Changing a minibinder against a TlpA family reductase

The target is a TlpA family protein disulfide reductase from an unclassified Hymenobacter, possibly just one domain of it.

Target sequence: MTHARRPAGGPGRAGPHPLASPKRRLHRAGTAEALAPDFTQNDANGKPVLLRDFRGKYVLVDFWASWCGPCRGENPNVVANYNQYKTRNFTVLGLSLDRESGRDAWLKAIETDGPAWTQVSDLKFWKNDVAQLYGIQAIPQNFLIGPDGRMVAKNVRGEELGKKLAAVLPTAAQ

The site takes in the target's W67 and C68, the helical G69 and P70, and loops bearing R99, S101, K124 to K127, and I136 to I139. The binder, 73 residues long, meets it mainly with its second and third helices and the loop between them.

Starting binder: MTKKEREKLLRRLFHEFLEENKEKILSDPKIANFDAVGLFYDKFGQAYTLKEYKILKAMARRFFKKYGLNREN

A model of the two together, with the target as the first chain:
């Protein structure tokens, strides 16, 4: 059980748990207080990127793919919000379900849509290890993760993305 | 469109895709179940759920078996 409660858009709860069954844990892990499972995937140049590299910042982990029309349709909105909020301790981590033979399409989609944030993939299509770890059943799907590594929100898209970011991000100091 | 109607449409589209591209798919031993589904995704971009992927992958498996091939991946 988590445990925890907490509300205030901030980090700082959760608890210990001998793990409940995966189904029950996953059901409850849909709350905004769960610690996001850590992971590693490579960027386009083969450099490993870890989720824990983003501790200290808010990060939107965005599950997408070049072949996913609705994902591509949302990309301009994510770009607009990234540009608006990146100076308020915020970034995006793009996690693509593209496949190895589709690597060029993945890179072209990044160039075309303009997501100027860190982009990673294991190029395993629906067998992507992180997609499996996070139980991804459909894309687009995203998770807003706070500076302490705890989930703040899930599946915030369209106008709801900007509203959530405005509500939880610190005021820019400069 | 309901989920059932969408699945029926996807099955029909993928069946047609496999038949239209049969010679290319069968003649290239590097195209496995995974790749046949991927090629369909590249052309149509319409199947965005894990369930839909699994349905199409099973169809690809049956397609290859119909021609005496085992292209599992």
């Amino acid at each position: 059980m988590t445990h925890a409660r907490r509300p205030a858009g901030g980090p700082g709860r959760a608890g210990p748990h001998p793990l409940a069954s995966p189904k029950r844990r996953l059901h409850r892990a849909g709350t905004a207080e769960a610690l996001a499972p850590d992971f590693t995937q490579n960027d386009a140049n083969g450099k490993p990127v870890l989720l824990r590299d983003f501790r200290g910042k808010y990060v939107l982990v965005d599950f997408w793919a070049s072949w996913c029309g609705p994902c591509r349709g949302e990309n301009p909105n994510v770009v607009a919000n990234y540009n608006q909020y990146k100076t308020r301790n915020f970034t995006v981590l793009g996690l693509s379900l593209d496949r190895e033979s589709g690597r060029d399409a993945w890179l072209k989609a990044i160039e075309t849509d303009g997501p100027a944030w860190t982009q990673v993939s294991d190029l395993k299509f629906w067998k992507n290890d992180v997609a499996q770890l996070y139980g991804i059943q459909a894309i687009p799907q995203n998770f807003l993760i706070g500076p302490d590594g705890r989930m703040v929100a899930k599946n915030v898209r369209g106008e709801e993305l900007g509203k959530k970011l405005a509500a939880v991000l610190p005021t820019a100091a400069q | 469109m309901t989920k059932k109607e969408r699945e029926k449409l996807l099955r029909r589209l993928f069946h047609e895709f496999l038949e239209e591209n049969k010679e290319k798919i069968l003649s290239d031993p590097k195209i496995a179940n995974f790749d046949a589904v991927g090629l369909f995704y590249d052309k149509f971009g319409q199947a965005y759920t894990l369930k839909e992927y699994k349905i199409l992958k099973a169809m690809a498996r049956r397609f290859f078996k119909k021609y005496g091939l085992n292209r599992e991946n």

Every structure here is computer-generated, and every effect on binding is predicted from those structures, not measured. Changes are always to the binder, and each mutant is built on and compared with the reference, the best design so far.

F34M makes predicted binding stronger. The phenylalanine in helix 2 lies against the target's F125 and K127, and methionine keeps the same partners. A flexible hydrophobic chain may settle there more easily than a rigid ring, though the contacts show no difference. This mutant becomes the reference.

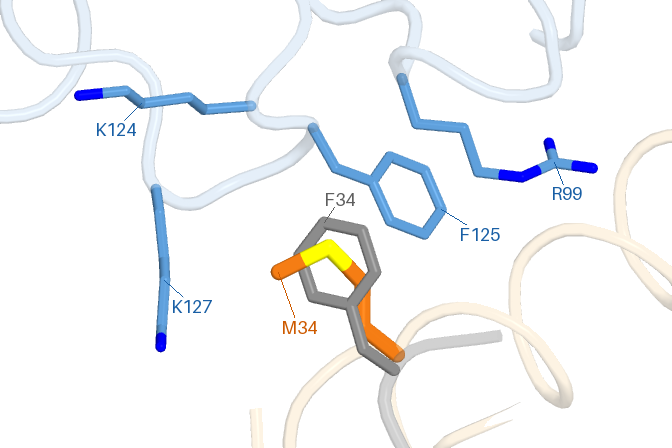
F34M near target R99, K124, F125 and K127, with the old side chain gray, the new one orange and target residues blue. In every panel, a dashed line is a polar contact in that particular model; the description keeps to bonds found in a majority of the models.

With M34W+G38W, predicted binding is much weaker, and no reliable pose emerges. In the reference, M34 touches target F125 and K127, while the backbone of G38 hydrogen-bonds to target R99. Two large rings probably crowd this face of helix 2, but either change could be responsible.

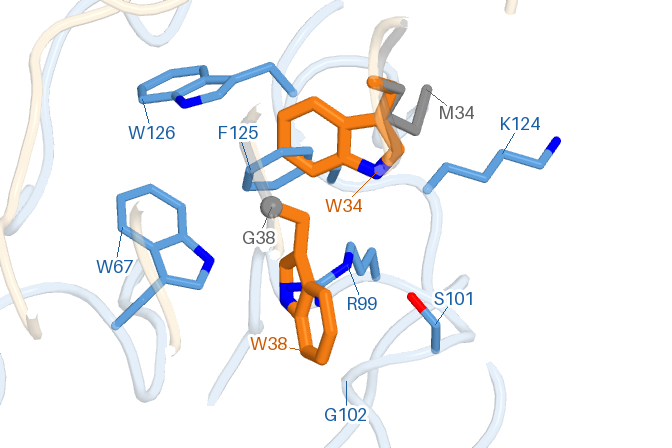
M34W+G38W laid onto the reference pose, near target W67, R99 and F125.

D42E+G45N also weakens predicted binding greatly, leaving the binder's placement uncertain. D42 forms a salt bridge with target R99, and the loop residue G45 only grazes target W67 and G69. Glutamate keeps the charge but adds length, which might upset the bridge; this pair cannot separate that from the effect of asparagine.

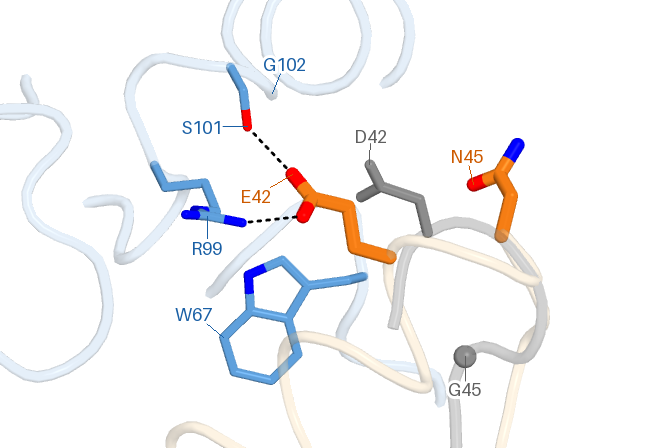
D42E+G45N with target W67, R99, S101 and G102.

For Y53W, predicted binding is far weaker, with no trustworthy complex. The tyrosine in helix 3 rests against the target's F125 and W126. Tryptophan is aromatic too, so its greater bulk or different shape is the likely difficulty.

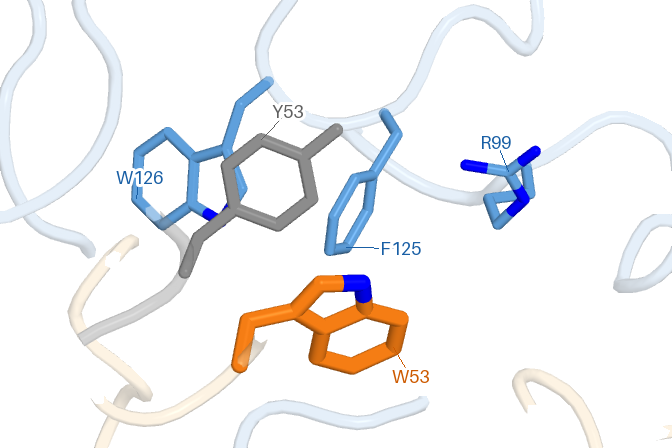
Y53W with target R99, F125 and W126.

L50D gives much weaker predicted binding and no dependable pose. L50, in helix 3, nestles against target W126 and Q137 and shares a backbone-to-backbone hydrogen bond with Q137. Aspartate presumably gives up the hydrophobic fit and brings a charge that is costly to bury.

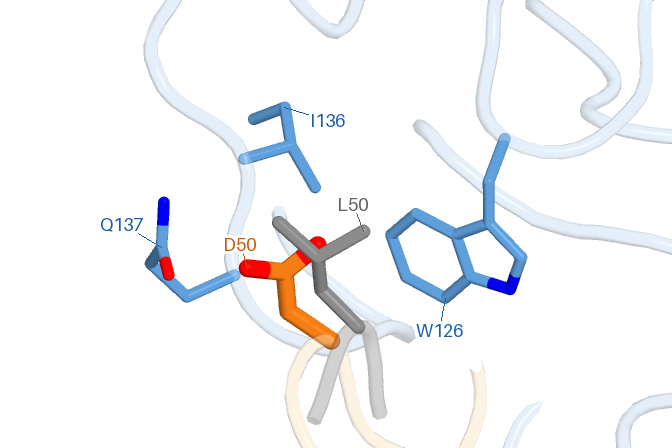
L50D laid onto the reference pose, beside target W126, I136 and Q137.

M34E+Y48I leaves predicted binding about the same. Glutamate at 34 still touches target F125 but loses K127. In the loop, isoleucine at 48 keeps the tyrosine's contact with target P70 and its backbone hydrogen bond to I139, while losing C68. Both changes may be tolerated, or one may offset the other. Neither is carried forward.

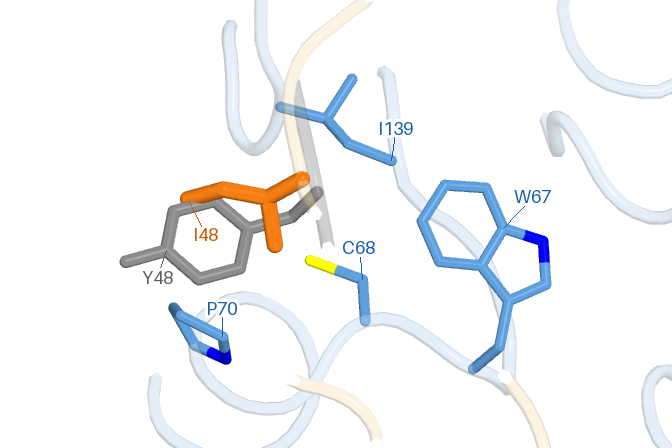
Y48I with target W67, C68, P70 and I139.

Predicted binding is far weaker for D35F+L50Q, which cannot be placed with confidence. D35, in helix 2, lies just within reach of target R99 and S101, polar company for a phenyl ring. Glutamine, meanwhile, puts a polar group where leucine meets target W126. Either mismatch could account for the loss.

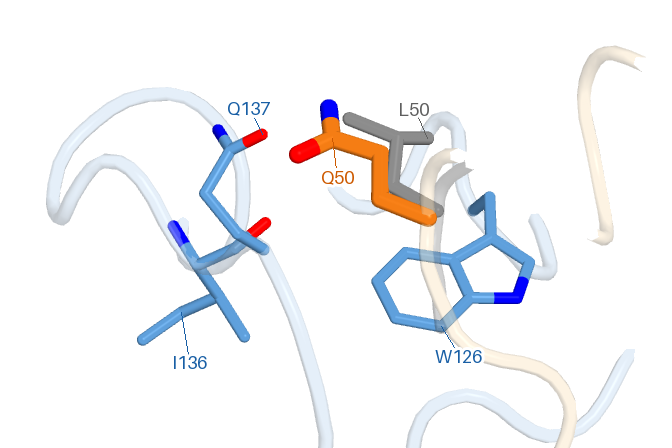
L50Q laid onto the reference pose, beside target W126, I136 and Q137.

T49V+L50M makes predicted binding much weaker, again without a credible pose. Valine removes the hydroxyl of T49, a loop residue touching target A138, and methionine replaces the branched leucine against target W126 and Q137. Position 50 may need leucine's shape as well as its hydrophobicity, but the change at 49 clouds that inference.

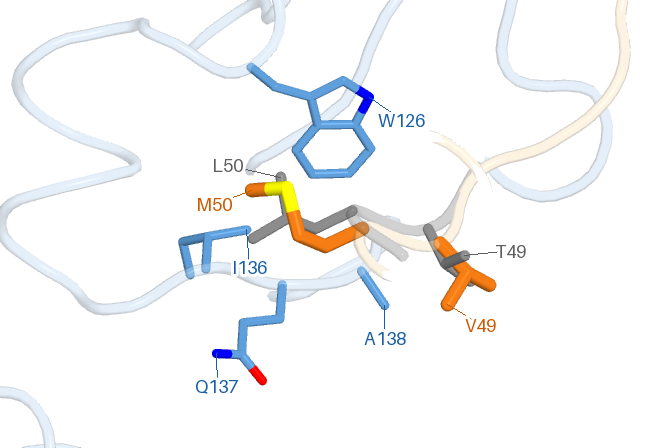
T49V+L50M with target W126, I136, Q137 and A138.

Under Y41E, predicted binding becomes far weaker and the pose unreliable. Y41 reaches from helix 2 to the target's W67 and F125. A carboxylate is probably a poor substitute for nonpolar surface between these rings.

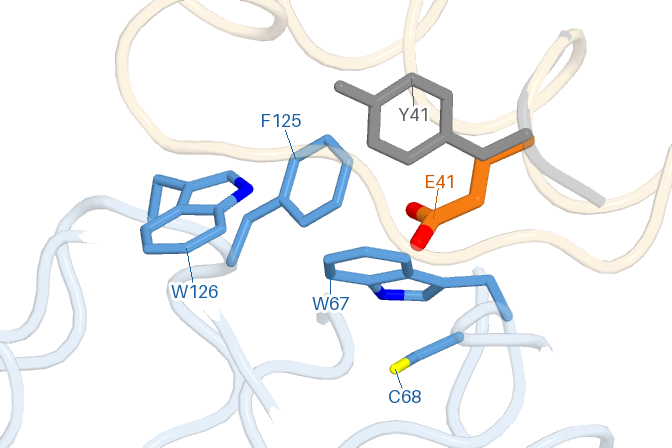
Y41E laid onto the reference pose, with target W67, C68, F125 and W126.

D35T+K57M yields much weaker predicted binding and no convincing arrangement. K57, in helix 3, sits close to the target's K127, so methionine might be expected to relieve repulsion. Threonine, however, removes a negative charge near target R99. That loss could outweigh any relief, or K57 could have a role its contacts do not reveal.

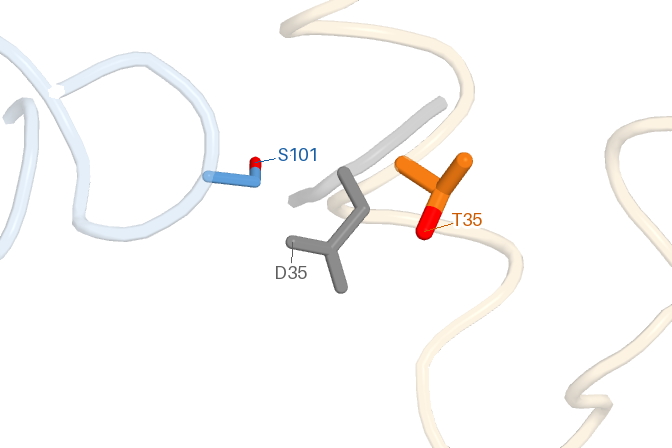
D35T laid onto the reference pose, next to target S101.

M34L leaves predicted binding far weaker. Leucine keeps methionine's contact with target F125 but not K127, and the binder's Y48 loses target C68. The same contacts disappear in M34E+Y48I with no clear penalty, so they do not explain the drop.

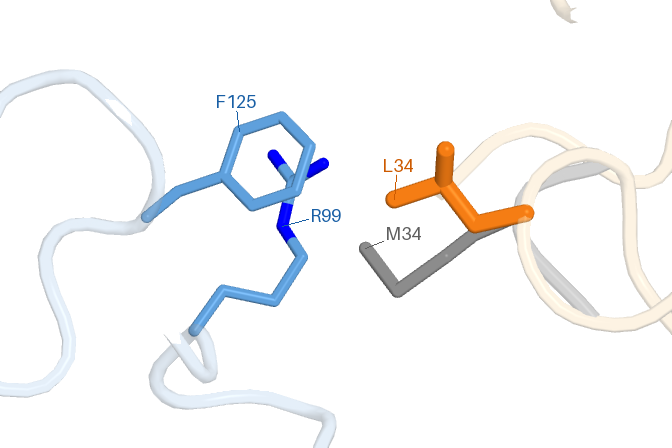
M34L near target R99 and F125, with the reference binder laid onto the new pose.

With Y48F, predicted binding is much weaker and the placement doubtful. Y48 touches target C68 and P70 and bonds to I139 through the backbone. Only a hydroxyl is removed, and isoleucine lacks one too in M34E+Y48I, so the cause is unclear.

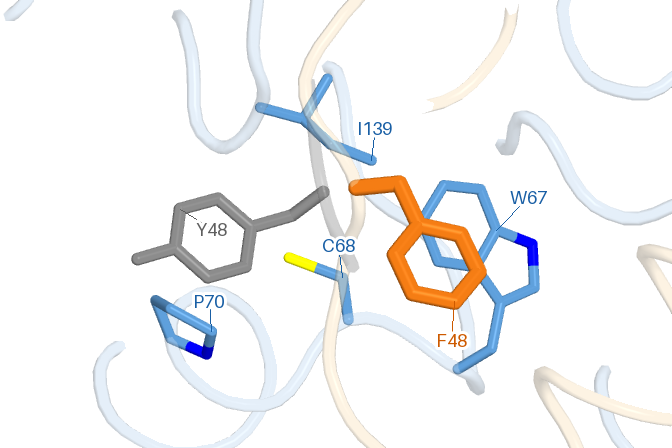
Y48F laid onto the reference pose, with target W67, C68, P70 and I139.

G38P produces far weaker predicted binding, with no secure pose. Proline lacks a backbone NH and tends to distort helices, so it could disturb both helix 2 and the hydrogen bond from G38 to target R99. Its ring may also need more room than this spot offers.

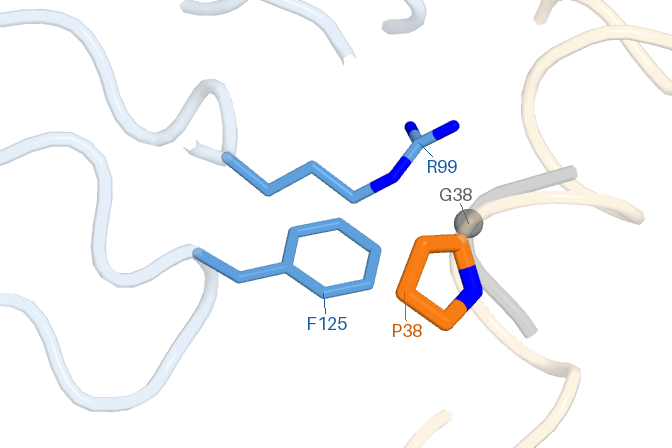
G38P laid onto the reference pose, near target R99 and F125.

Predicted binding is stronger for G45N+K51S. Where glycine only brushes the target, N45 now lies against G69 and forms a backbone-to-backbone hydrogen bond with it, although the binder's Y48 loses target C68. Position 51, in helix 3, makes no consistent target contact before or after. The new contacts point to N45, but an indirect contribution from S51 remains possible. The result also casts suspicion on D42E in the earlier D42E+G45N pair. Both G45N and K51S join F34M in the reference.

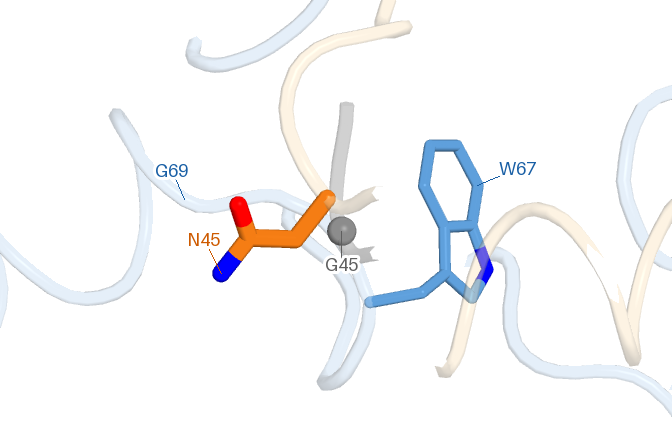
G45N with target W67 and G69.

Y41M makes predicted binding stronger. Methionine keeps the tyrosine's contacts with target W67 and F125, and the interface shifts around it. The binder's D35 gains a salt bridge with target R99, A47 meets target P70, and N45 trades its backbone bond with G69 for a hydrogen bond to the backbone of target W67. Y48 loses both its contact with target P70 and its bond to I139. A slimmer, flexible side chain may allow this resettling while preserving the nonpolar surface that glutamate lacks. The change is kept.

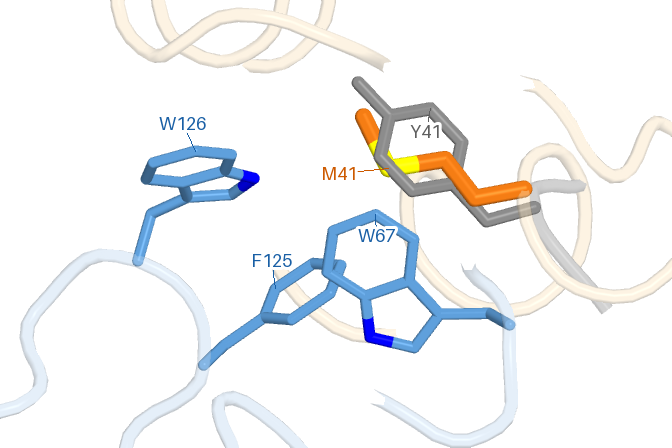
Y41M with target W67, F125 and W126.

The best design overall is F34M+Y41M+G45N+K51S. Its predicted binding is far stronger than that of the starting binder, and its interface is modelled with confidence.

Final binder: MTKKEREKLLRRLFHEFLEENKEKILSDPKIANMDAVGLFMDKFNQAYTLSEYKILKAMARRFFKKYGLNREN

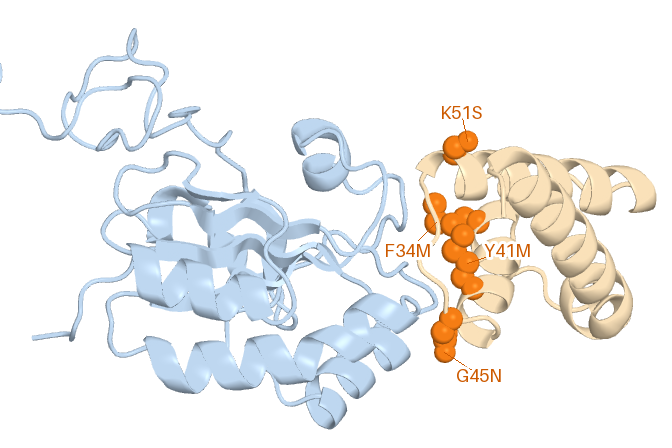
The whole final complex, with the target pale blue, the binder pale orange and side chains that differ from the start as orange spheres.

The predictions favor a binder that covers the target's W67, F125 and W126 with well-fitted, largely nonpolar side chains. Methionine suits position 34, against target K124 and F125, and position 41, against W67 and F125, with the binder's V37 also touching F125. Tyrosine at 53 lies on target F125 and W126, and leucine at 50 meets W126 while bonding through its backbone to Q137.

Around the target's R99, the favored arrangement is aspartate at 35 and 42 for salt bridges, with D35 also bonding to target S101, and glycine at 38 offering its backbone. In the binder's loop, N45 hydrogen-bonds to the backbone of target W67, Y48 rests against that tryptophan, and A47 touches target P70.

The predictions disfavor a negative charge at 41 or 50, proline at 38, tryptophan at 53, leucine at 34 and phenylalanine at 48, so even conservative swaps deserve caution. Changes at 35, 42, 49 and 57 appear only in pairs, leaving their individual effects unresolved.